# Fitting a helical minibinder to an Actinobacillus decarboxylase family protein

A binder at this site had to cover greasy side chains on a largely helical surface while satisfying the amides and charges scattered among them. The target was a carboxymuconolactone decarboxylase family protein from Actinobacillus, and the binder had 63 residues.

Target sequence: MPTTILAADIQSAIENTQGATQMTLSARQFSLAQIGALTAKGDLENLKSAVNTALNNGLTINEIQDAMVQLYAYTGFPRSLNALGVLSQMVKARQEKGIKTERGKTATLLPTNTHMLALGTETQTALVGQKVDLSALSPDIDRYLKTHLFGDIFASDLLTWQEREIVTVAALNQLSDVESQLNAHIGIGKKMA

Starting binder: MLEEYFAKVISLLENPEAIDETEREIRRELRRVRASGDGDSFEESMLKSLLRILRILRRMERR

The predicted pose of the binder on its target:
């Protein structure tokens, strides 16, 4: 019996090691997708579990916060704010249990004289592959998309553009009547692969 | 299991040759999840999302 028991222990250790190694990069991307989908769905109970797992897998508070802030552009402020509340609650709960939780890096500051409409227009053009002009629909919505989404949000270097597209696509898949936007963002994701 | 299907779909963005095989695998898993009596779960929602992405990706490859 001793030899058989030892062999089983070694096999179990090998399996546990491989499982942990397998989760490093794909676990990060999957956690971002879960957070995006659950935020857009408004499923705050499952979002708490997804946030806790993301923090355990090495996403930082600042990175998760950045993803949830990005999502206002797709879900509106209520779903983004509710998700940020879940993050705040989870960080507090982990602190109360003595679980170390990484704050993470702060986004690199842009020069104070940055022309955000110009920067956002350049970013939108690079992501889409051509210039986009929505001013016939609304000059305001065209300017807000360029300045806020493609400027303010995409200029943050806490997440890569690919990571931002993962979050966006996951969120869009939970919304009704957004097929055009979903097609566009999957196309952007494919271009970046 | 779900993470593995997600990773496969991400890899198909670069090399789409296995779209049909991956769709079959995900549909099989979706049937298993539904049979477990946990219909409309978040796992089911994510599997449906992956199938939707594969359909869009297949359309892009047919051009």
């Amino acid at each position: 019996m001793p030899t058989t028991i030892l062999a089983a222990d070694i096999q179990s250790a090998i399996e546990n090691t491989q499982g942990a190694t397998q989760m490093t990069l794909s676990a990060r991307q999957f956690s971002l997708a879960q957070i995006g989908a659950l935020t857009a769905k408004g499923d705050l109970e499952n979002l708490k579990s997804a946030v806790n797992t993301a923090l355990n897998n090495g996403l930082t508070i600042n990175e998760i916060q950045d993803a949830m802030v990005q999502l206002y552009a797709y879900t509106g402020f209520p779903r983004s704010l509710n998700a940020l509340g879940v993050l705040s609650q989870m960080v507090k709960a982990r602190q109360e249990k003595g679980i170390k939780t990484e704050r993470g890096k702060t986004a690199t500051l842009l020069p104070t004289n940055t022309h955000m409409l110009a920067l956002g227009t350049e970013t939108q053009t690079a992501l889409v592959g051509q210039k986009v002009d929505l001013s016939a629909l609304s000059p305001d919505i065209d300017r807000y998309l360029k300045t806020h989404l493609f400027g303010d949000i995409f200029a943050s270097d806490l997440l890569t553009w690919q990571e931002r597209e993962i979050v966006t696509v996951a969120a869009l898949n939970q919304l009704s009547d957004v097929e055009s936007q979903l097609n566009a963002h999957i196309g952007i994701g494919k271009k970046m692969a | 299991m779900l993470e593995e299907y997600f990773a496969k779909v991400i890899s198909l963005l670069e090399n789409p040759e296995a779209i049909d095989e991956t769709e079959r695998e995900i549909r099989r898993e979706l049937r298993r999840v539904r049979a477990s009596g946990d219909g409309d779960s978040f796992e089911e929602s994510m599997l449906k999302s992956l199938l939707r992405i594969l359909r869009i990706l297949r359309r892009m490859e047919r051009r």

All structures and effects here were model predictions, and none was tested experimentally.

Initially, binder helix 1 lay against target Phe30 and reached target Lys190. Helix 3 ran from target Leu38 past Asn173 and Gln174 to Ile186. Each step altered the running best and was compared with it. Substituted residues always belong to the binder.

## Helices 1 and 3 around target Ile186

Step 1 combined Leu13 to Tyr, Ser41 to Thr and Ser45 to Ala, and predicted affinity was much higher. In helix 1, Leu13 had touched only target Lys190. Tyr13 also covered target Ile186 and Gly189, and its backbone hydrogen-bonded to Lys190. Loop residue 41 had no lasting target contact in either form, while Ala45 gave up serine's hydrogen bond to target Gln174. The ring's broader coverage was a plausible, though not isolated, cause. All three substitutions were carried forward.

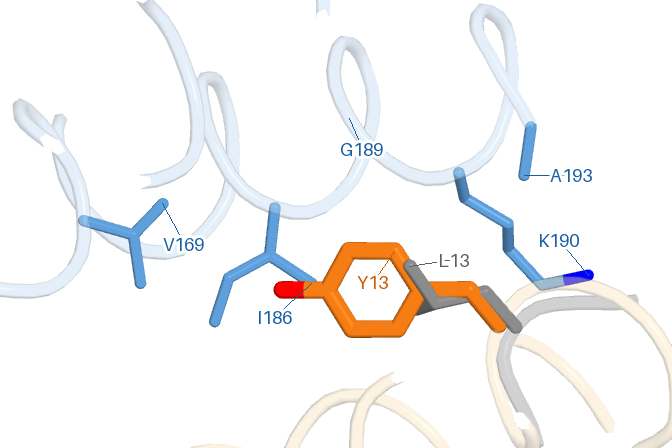
Leu13 to Tyr near target Ile186, Gly189 and Lys190, with the old side chain gray, the new one orange and target residues blue. Dashes in these pictures mark polar contacts in a single prediction; a bond that most other predictions lack is treated as absent in the text.

Step 2, Tyr13 to Asn, Ser49 to Leu and Arg59 to Ser, was predicted to be severely damaging. The binder could no longer be placed reliably. It had lost the tyrosine ring, the hydroxyl that bonded to target Gln174 and the charge that paired with target Glu179, and any of these could have mattered.

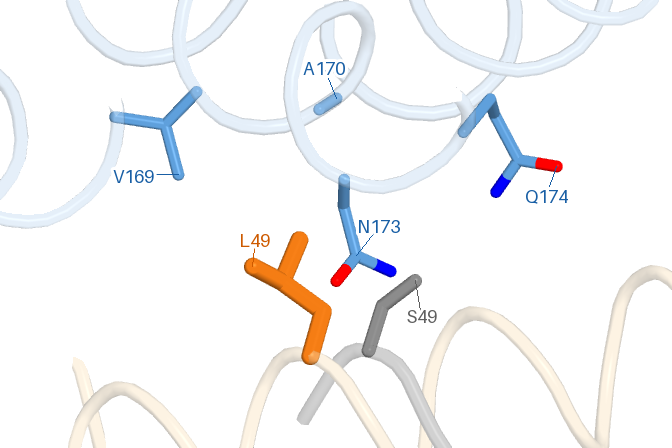
Ser49 to Leu beside target Asn173 and Gln174.

Step 3 made Ile10 to Gln, Ile53 to Thr and Met60 to Gln, which together were expected to enhance affinity. Position 10 remained marginal. In helix 3, Thr53 left target Val169 but kept Ile186 and hydrogen-bonded to Asn173. Met60 had rested on target Ile186 and Gly187, whereas Gln60 bonded to Lys190 and to the side chain and backbone of Asn183.

Binder Arg52 gained contacts with target Leu172 and Asn173, and Ala45 met target Lys41, although Tyr13 lost its backbone bond and Phe42 left target Ala37. Matching polar groups to polar neighbors probably outweighed the lost packing. This became the running best.

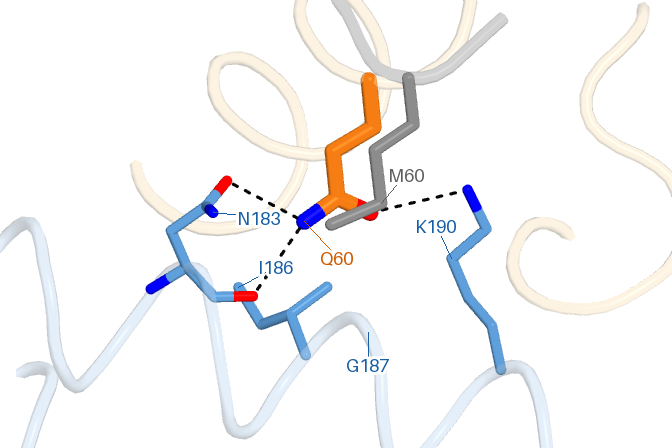
Met60 to Gln among target Asn183, Ile186, Gly187 and Lys190.

## Helix 3 beside target Leu172 to Leu175

In step 4, Arg52 to Phe and Gln60 to Leu were predicted to be very harmful, leaving no dependable binding geometry. Arg52 had hydrogen-bonded to the backbone of target Leu172, Asn173 and Leu175 and paired with Glu179. Neither hydrophobic replacement could donate side-chain hydrogen bonds, which likely left polar partners unsatisfied at both positions.

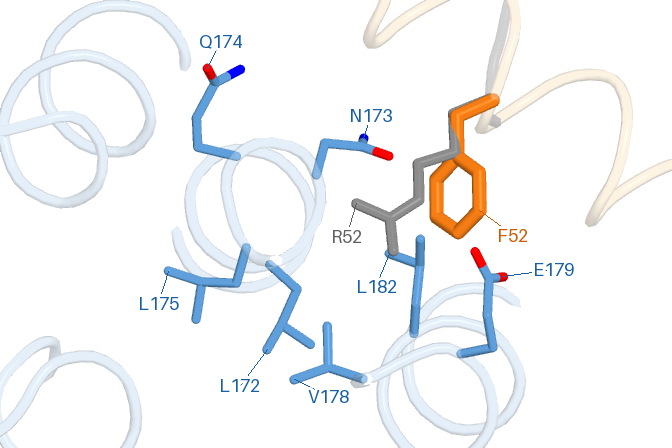
Arg52 to Phe, overlaid on the earlier pose, near target Leu172, Asn173, Leu175 and Glu179.

Step 5 tried Ala45 to Ser, Met46 to Leu and Arg52 to Glu, and predicted affinity was far lower. No credible complex emerged. Ala45 had touched target Lys41, and Met46 had only grazed target Phe30 and Ala37. Glu52 was the likeliest culprit, since a carboxylate would face backbone carbonyls and target Glu179.

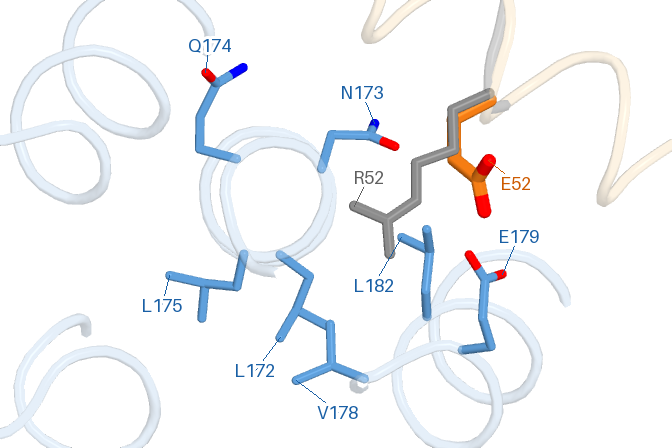
Arg52 to Glu, overlaid on the earlier pose, near target Asn173, Leu175 and Glu179.

## The two ends of the helix 1 face

Step 6 paired Glu3 to Leu with Ser49 to Asn and was expected to reduce affinity sharply. The binder's placement became uncertain. Glu3 had leaned on target Phe30, which leucine might also have done, so suspicion fell on the larger residue 49, where serine had fitted against target Asn173 and Gln174.

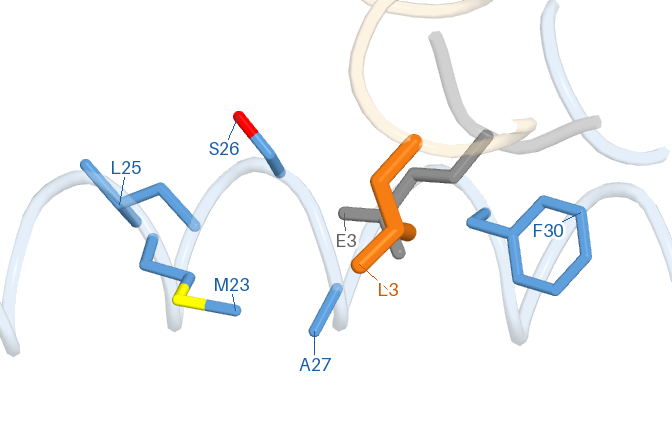
Glu3 to Leu near target Ser26, Ala27 and Phe30.

Leu2 to Val, Lys8 to Glu and Tyr13 to Asp, in step 7, were predicted to be highly damaging. No pose could be trusted. Lys8 had made no persistent target contact, but valine shortened the side chain meeting target Phe30, and aspartate probably covered target Ile186 poorly.

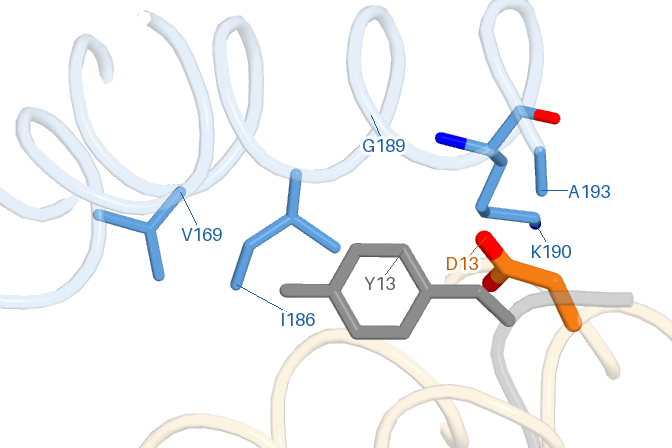
Tyr13 to Asp, overlaid on the earlier pose, near target Ile186, Gly189 and Lys190.

For step 8, Tyr13 to Phe, Leu57 to Ile and Glu61 to Lys, predicted affinity was much lower, with no convincing pose. Residues 13 and 57 had both contacted target Ile186 and Lys190, and both changed conservatively. Lys61, however, replaced a salt-bridge partner of Lys190 with a like charge, making repulsion a reasonable explanation.

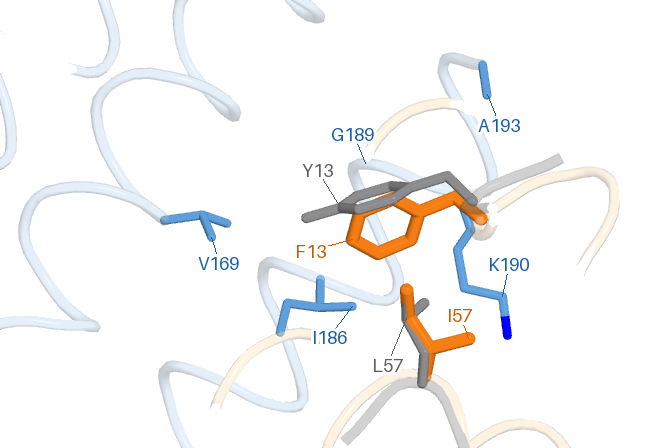
Tyr13 to Phe and Leu57 to Ile, overlaid on the earlier pose, around target Ile186 and Lys190.

Step 9 introduced Leu2 to Met, Glu3 to Asp and Glu4 to Asp, a set predicted to be very harmful. The binder shifted, residues 2 and 3 left target Phe30, and residue 4 stayed out of contact. Binder Ala45 lost target Lys41, and Arg52 lost its bond to target Leu172 and its packing against Asn173. Aspartate's short reach and poor helix propensity may have loosened this end.

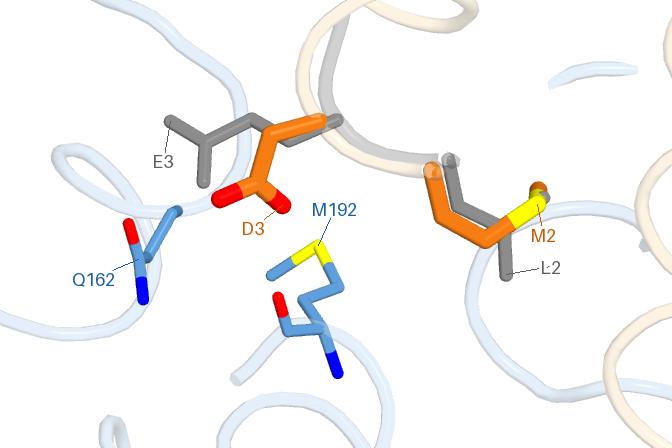
Glu3 to Asp and Leu2 to Met, with the old binder overlaid on the new pose and target Gln162 and Met192 drawn.

With Glu3 to Phe, Phe6 to Tyr and Leu57 to Val, step 10 was expected to reduce affinity greatly. Docking was unresolved. Phe6 had nestled among target Leu25, Phe30 and Ala33, where a hydroxyl might be costly to bury. Phe3 added bulk beside target Phe30, and Val57 offered less reach toward target Ile186 and Lys190.

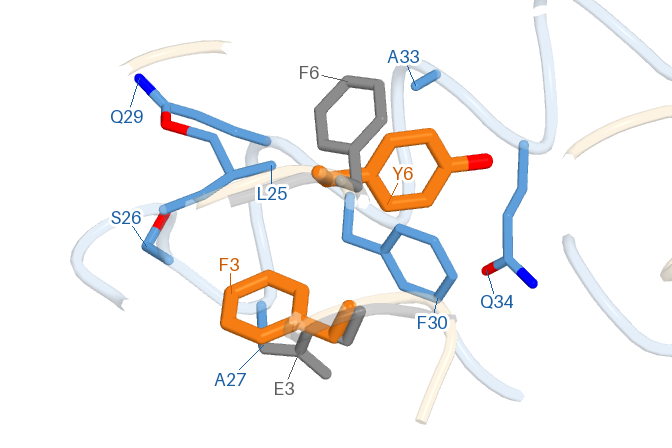
Phe6 to Tyr and Glu3 to Phe, overlaid on the earlier pose, around target Leu25, Phe30 and Ala33.

## Helix 3 along target Asn173 and Gln174

Step 11, Glu4 to Ser, Ala7 to Thr and Ser49 to Gln, was predicted to be strongly damaging and gave no reliable arrangement. Glu4 had been off the interface, while Ala7 had touched target Leu25. Threonine could have crowded that contact, or glutamine the space beside target Asn173.

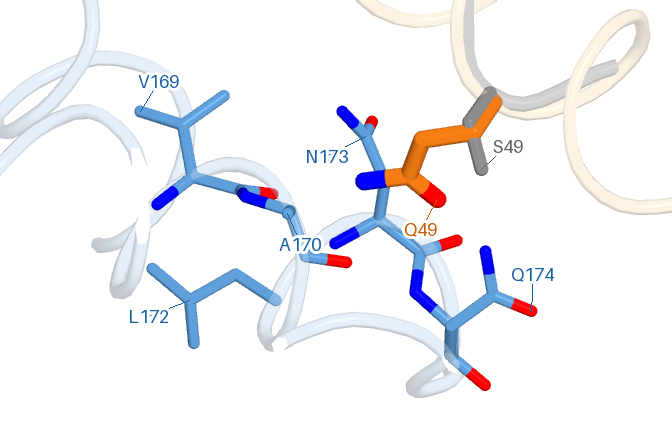
Ser49 to Gln, overlaid on the earlier pose, beside target Asn173 and Gln174.

Phe42 to Val and Ser49 to Gly, in step 12, were predicted to be advantageous. Val42 kept target Leu38 and exchanged Gln34 for Asn46. Gly49 replaced serine's contacts with a backbone hydrogen bond to target Asn173. The backbone of binder Ala45 now bonded to target Gln174, and Met46 settled against target Ala33 and Gln34. The smaller residues apparently let helix 3 sit closer, and both were kept.

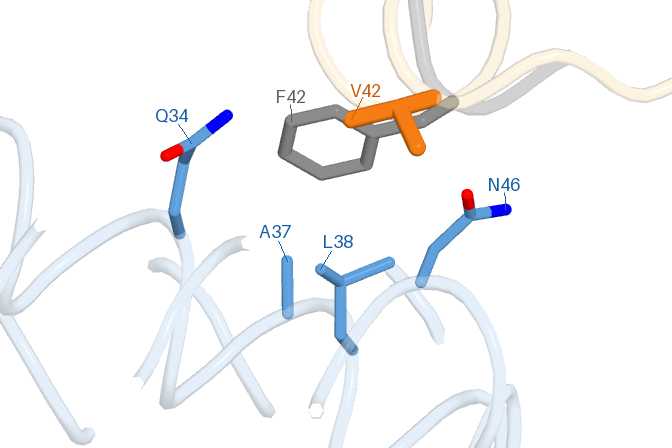
Phe42 to Val among target Gln34, Leu38 and Asn46.

Step 13 brought Glu3 to Gln, Glu14 to Ala and Arg52 to Lys, which were predicted to be tolerated, without a gain. Gln3 still met target Ala27 and Phe30, and residue 14 still only brushed target Ala193. Lys52 lost the links to target Leu172 and Glu179 but kept bonds to the Asn173 and Leu175 backbone, suggesting that donation to the backbone mattered more than the salt bridge. The running best stood.

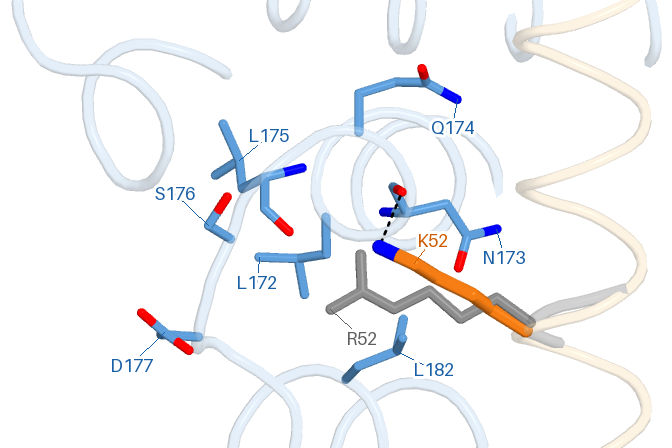
Arg52 to Lys near target Leu172, Asn173 and Leu175.

After Asp40 to Glu and Gly49 to Asn in step 14, predicted affinity was lower. Loop residue 40 retained its salt bridge to target Lys41. Asn49 touched target Asn173 and bonded to Gln174, but the backbone bonds from binder residues 45 and 49 disappeared. New links from binder Glu3 to target Ser26 and binder Arg55 to target Glu179 did not compensate. The added side chain probably held the helix away.

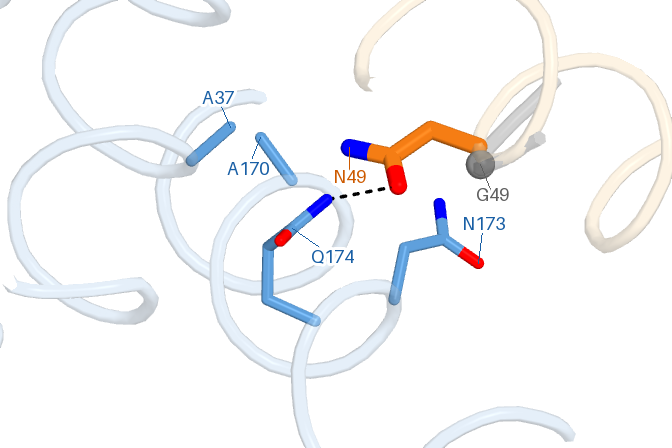
Gly49 to Asn beside target Asn173 and Gln174.

## The edges near target Phe30 and Lys190

Step 15, Glu3 to Gln with Leu50 to Phe, was predicted to be harmless but no better, and was not kept. Gln3 preserved the packing against target Ala27 and Phe30, so the charge seemed dispensable. Residue 50 in helix 3 scarcely reached target Asn173 in either form.

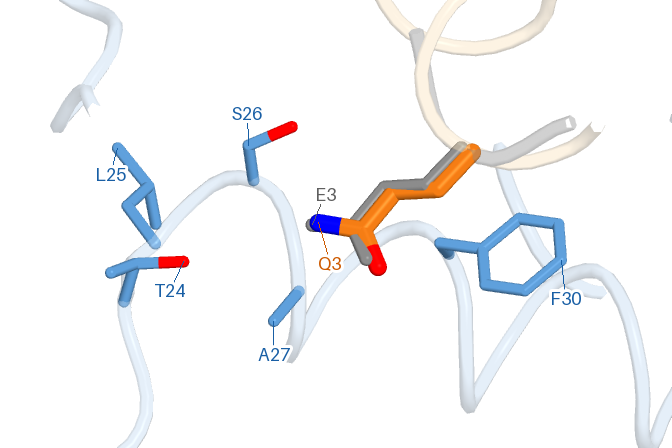
Glu3 to Gln near target Ala27 and Phe30.

Step 16 combined Gln10 to Thr, Tyr13 to Arg and Glu61 to Trp, and was expected to reduce affinity. Residue 10 stayed peripheral. Arg13 retained target Lys190 but lost Ile186 and Gly189. Trp61 and binder Gln60 now merely lay against Lys190, in place of a salt bridge and a hydrogen bond. That lysine presumably suffered from losing polar partners while gaining a positive neighbor.

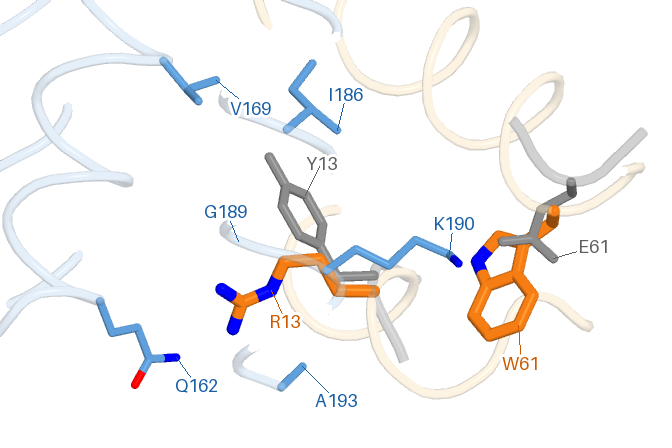
Tyr13 to Arg and Glu61 to Trp around target Ile186, Gly189 and Lys190.

## The whole interface

The best design came from step 12 and carried the substitutions of steps 1, 3 and 12. Its modelled interface was confident, and its predicted affinity was far higher than that of the start.

Final binder: MLEEYFAKVQSLYENPEAIDETEREIRRELRRVRASGDGDTVEEAMLKGLLRTLRILRRQERR

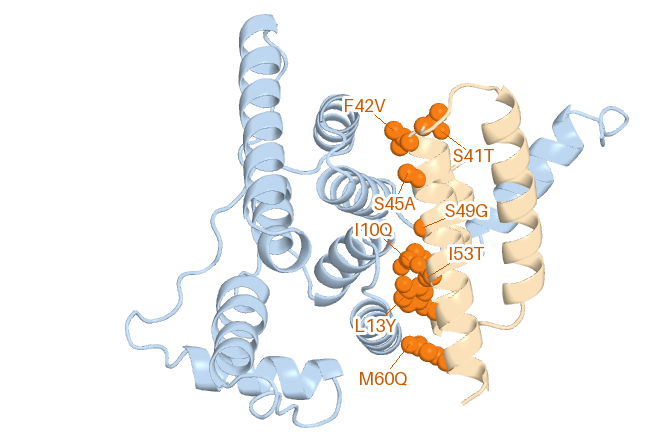
The final complex, with the target pale blue, the binder pale orange and side chains that differ from the start as orange spheres.

Because substitutions came in groups, the preferences at individual positions were inferences. In helix 1, the predictions favored hydrophobic Leu2 and Phe6 around target Phe30, glutamate or glutamine at 3, and Tyr13 across target Ile186, Gly189 and Lys190.

In helix 3, they favored compact Val42, Ala45 and Gly49, the latter pair bringing the backbone to target Gln174 and Asn173. Position 52 called for a long, positive hydrogen-bond donor, either arginine or lysine. Ile56 and Leu57 covered target Ile186, while polar Thr53, Gln60 and Glu61 partnered target Asn173, Asn183 and Lys190.

The predictions disfavored designs with anything larger than serine at 49, an aromatic or acidic residue at 52, shortened side chains at the start of helix 1, or added positive charge beside target Lys190.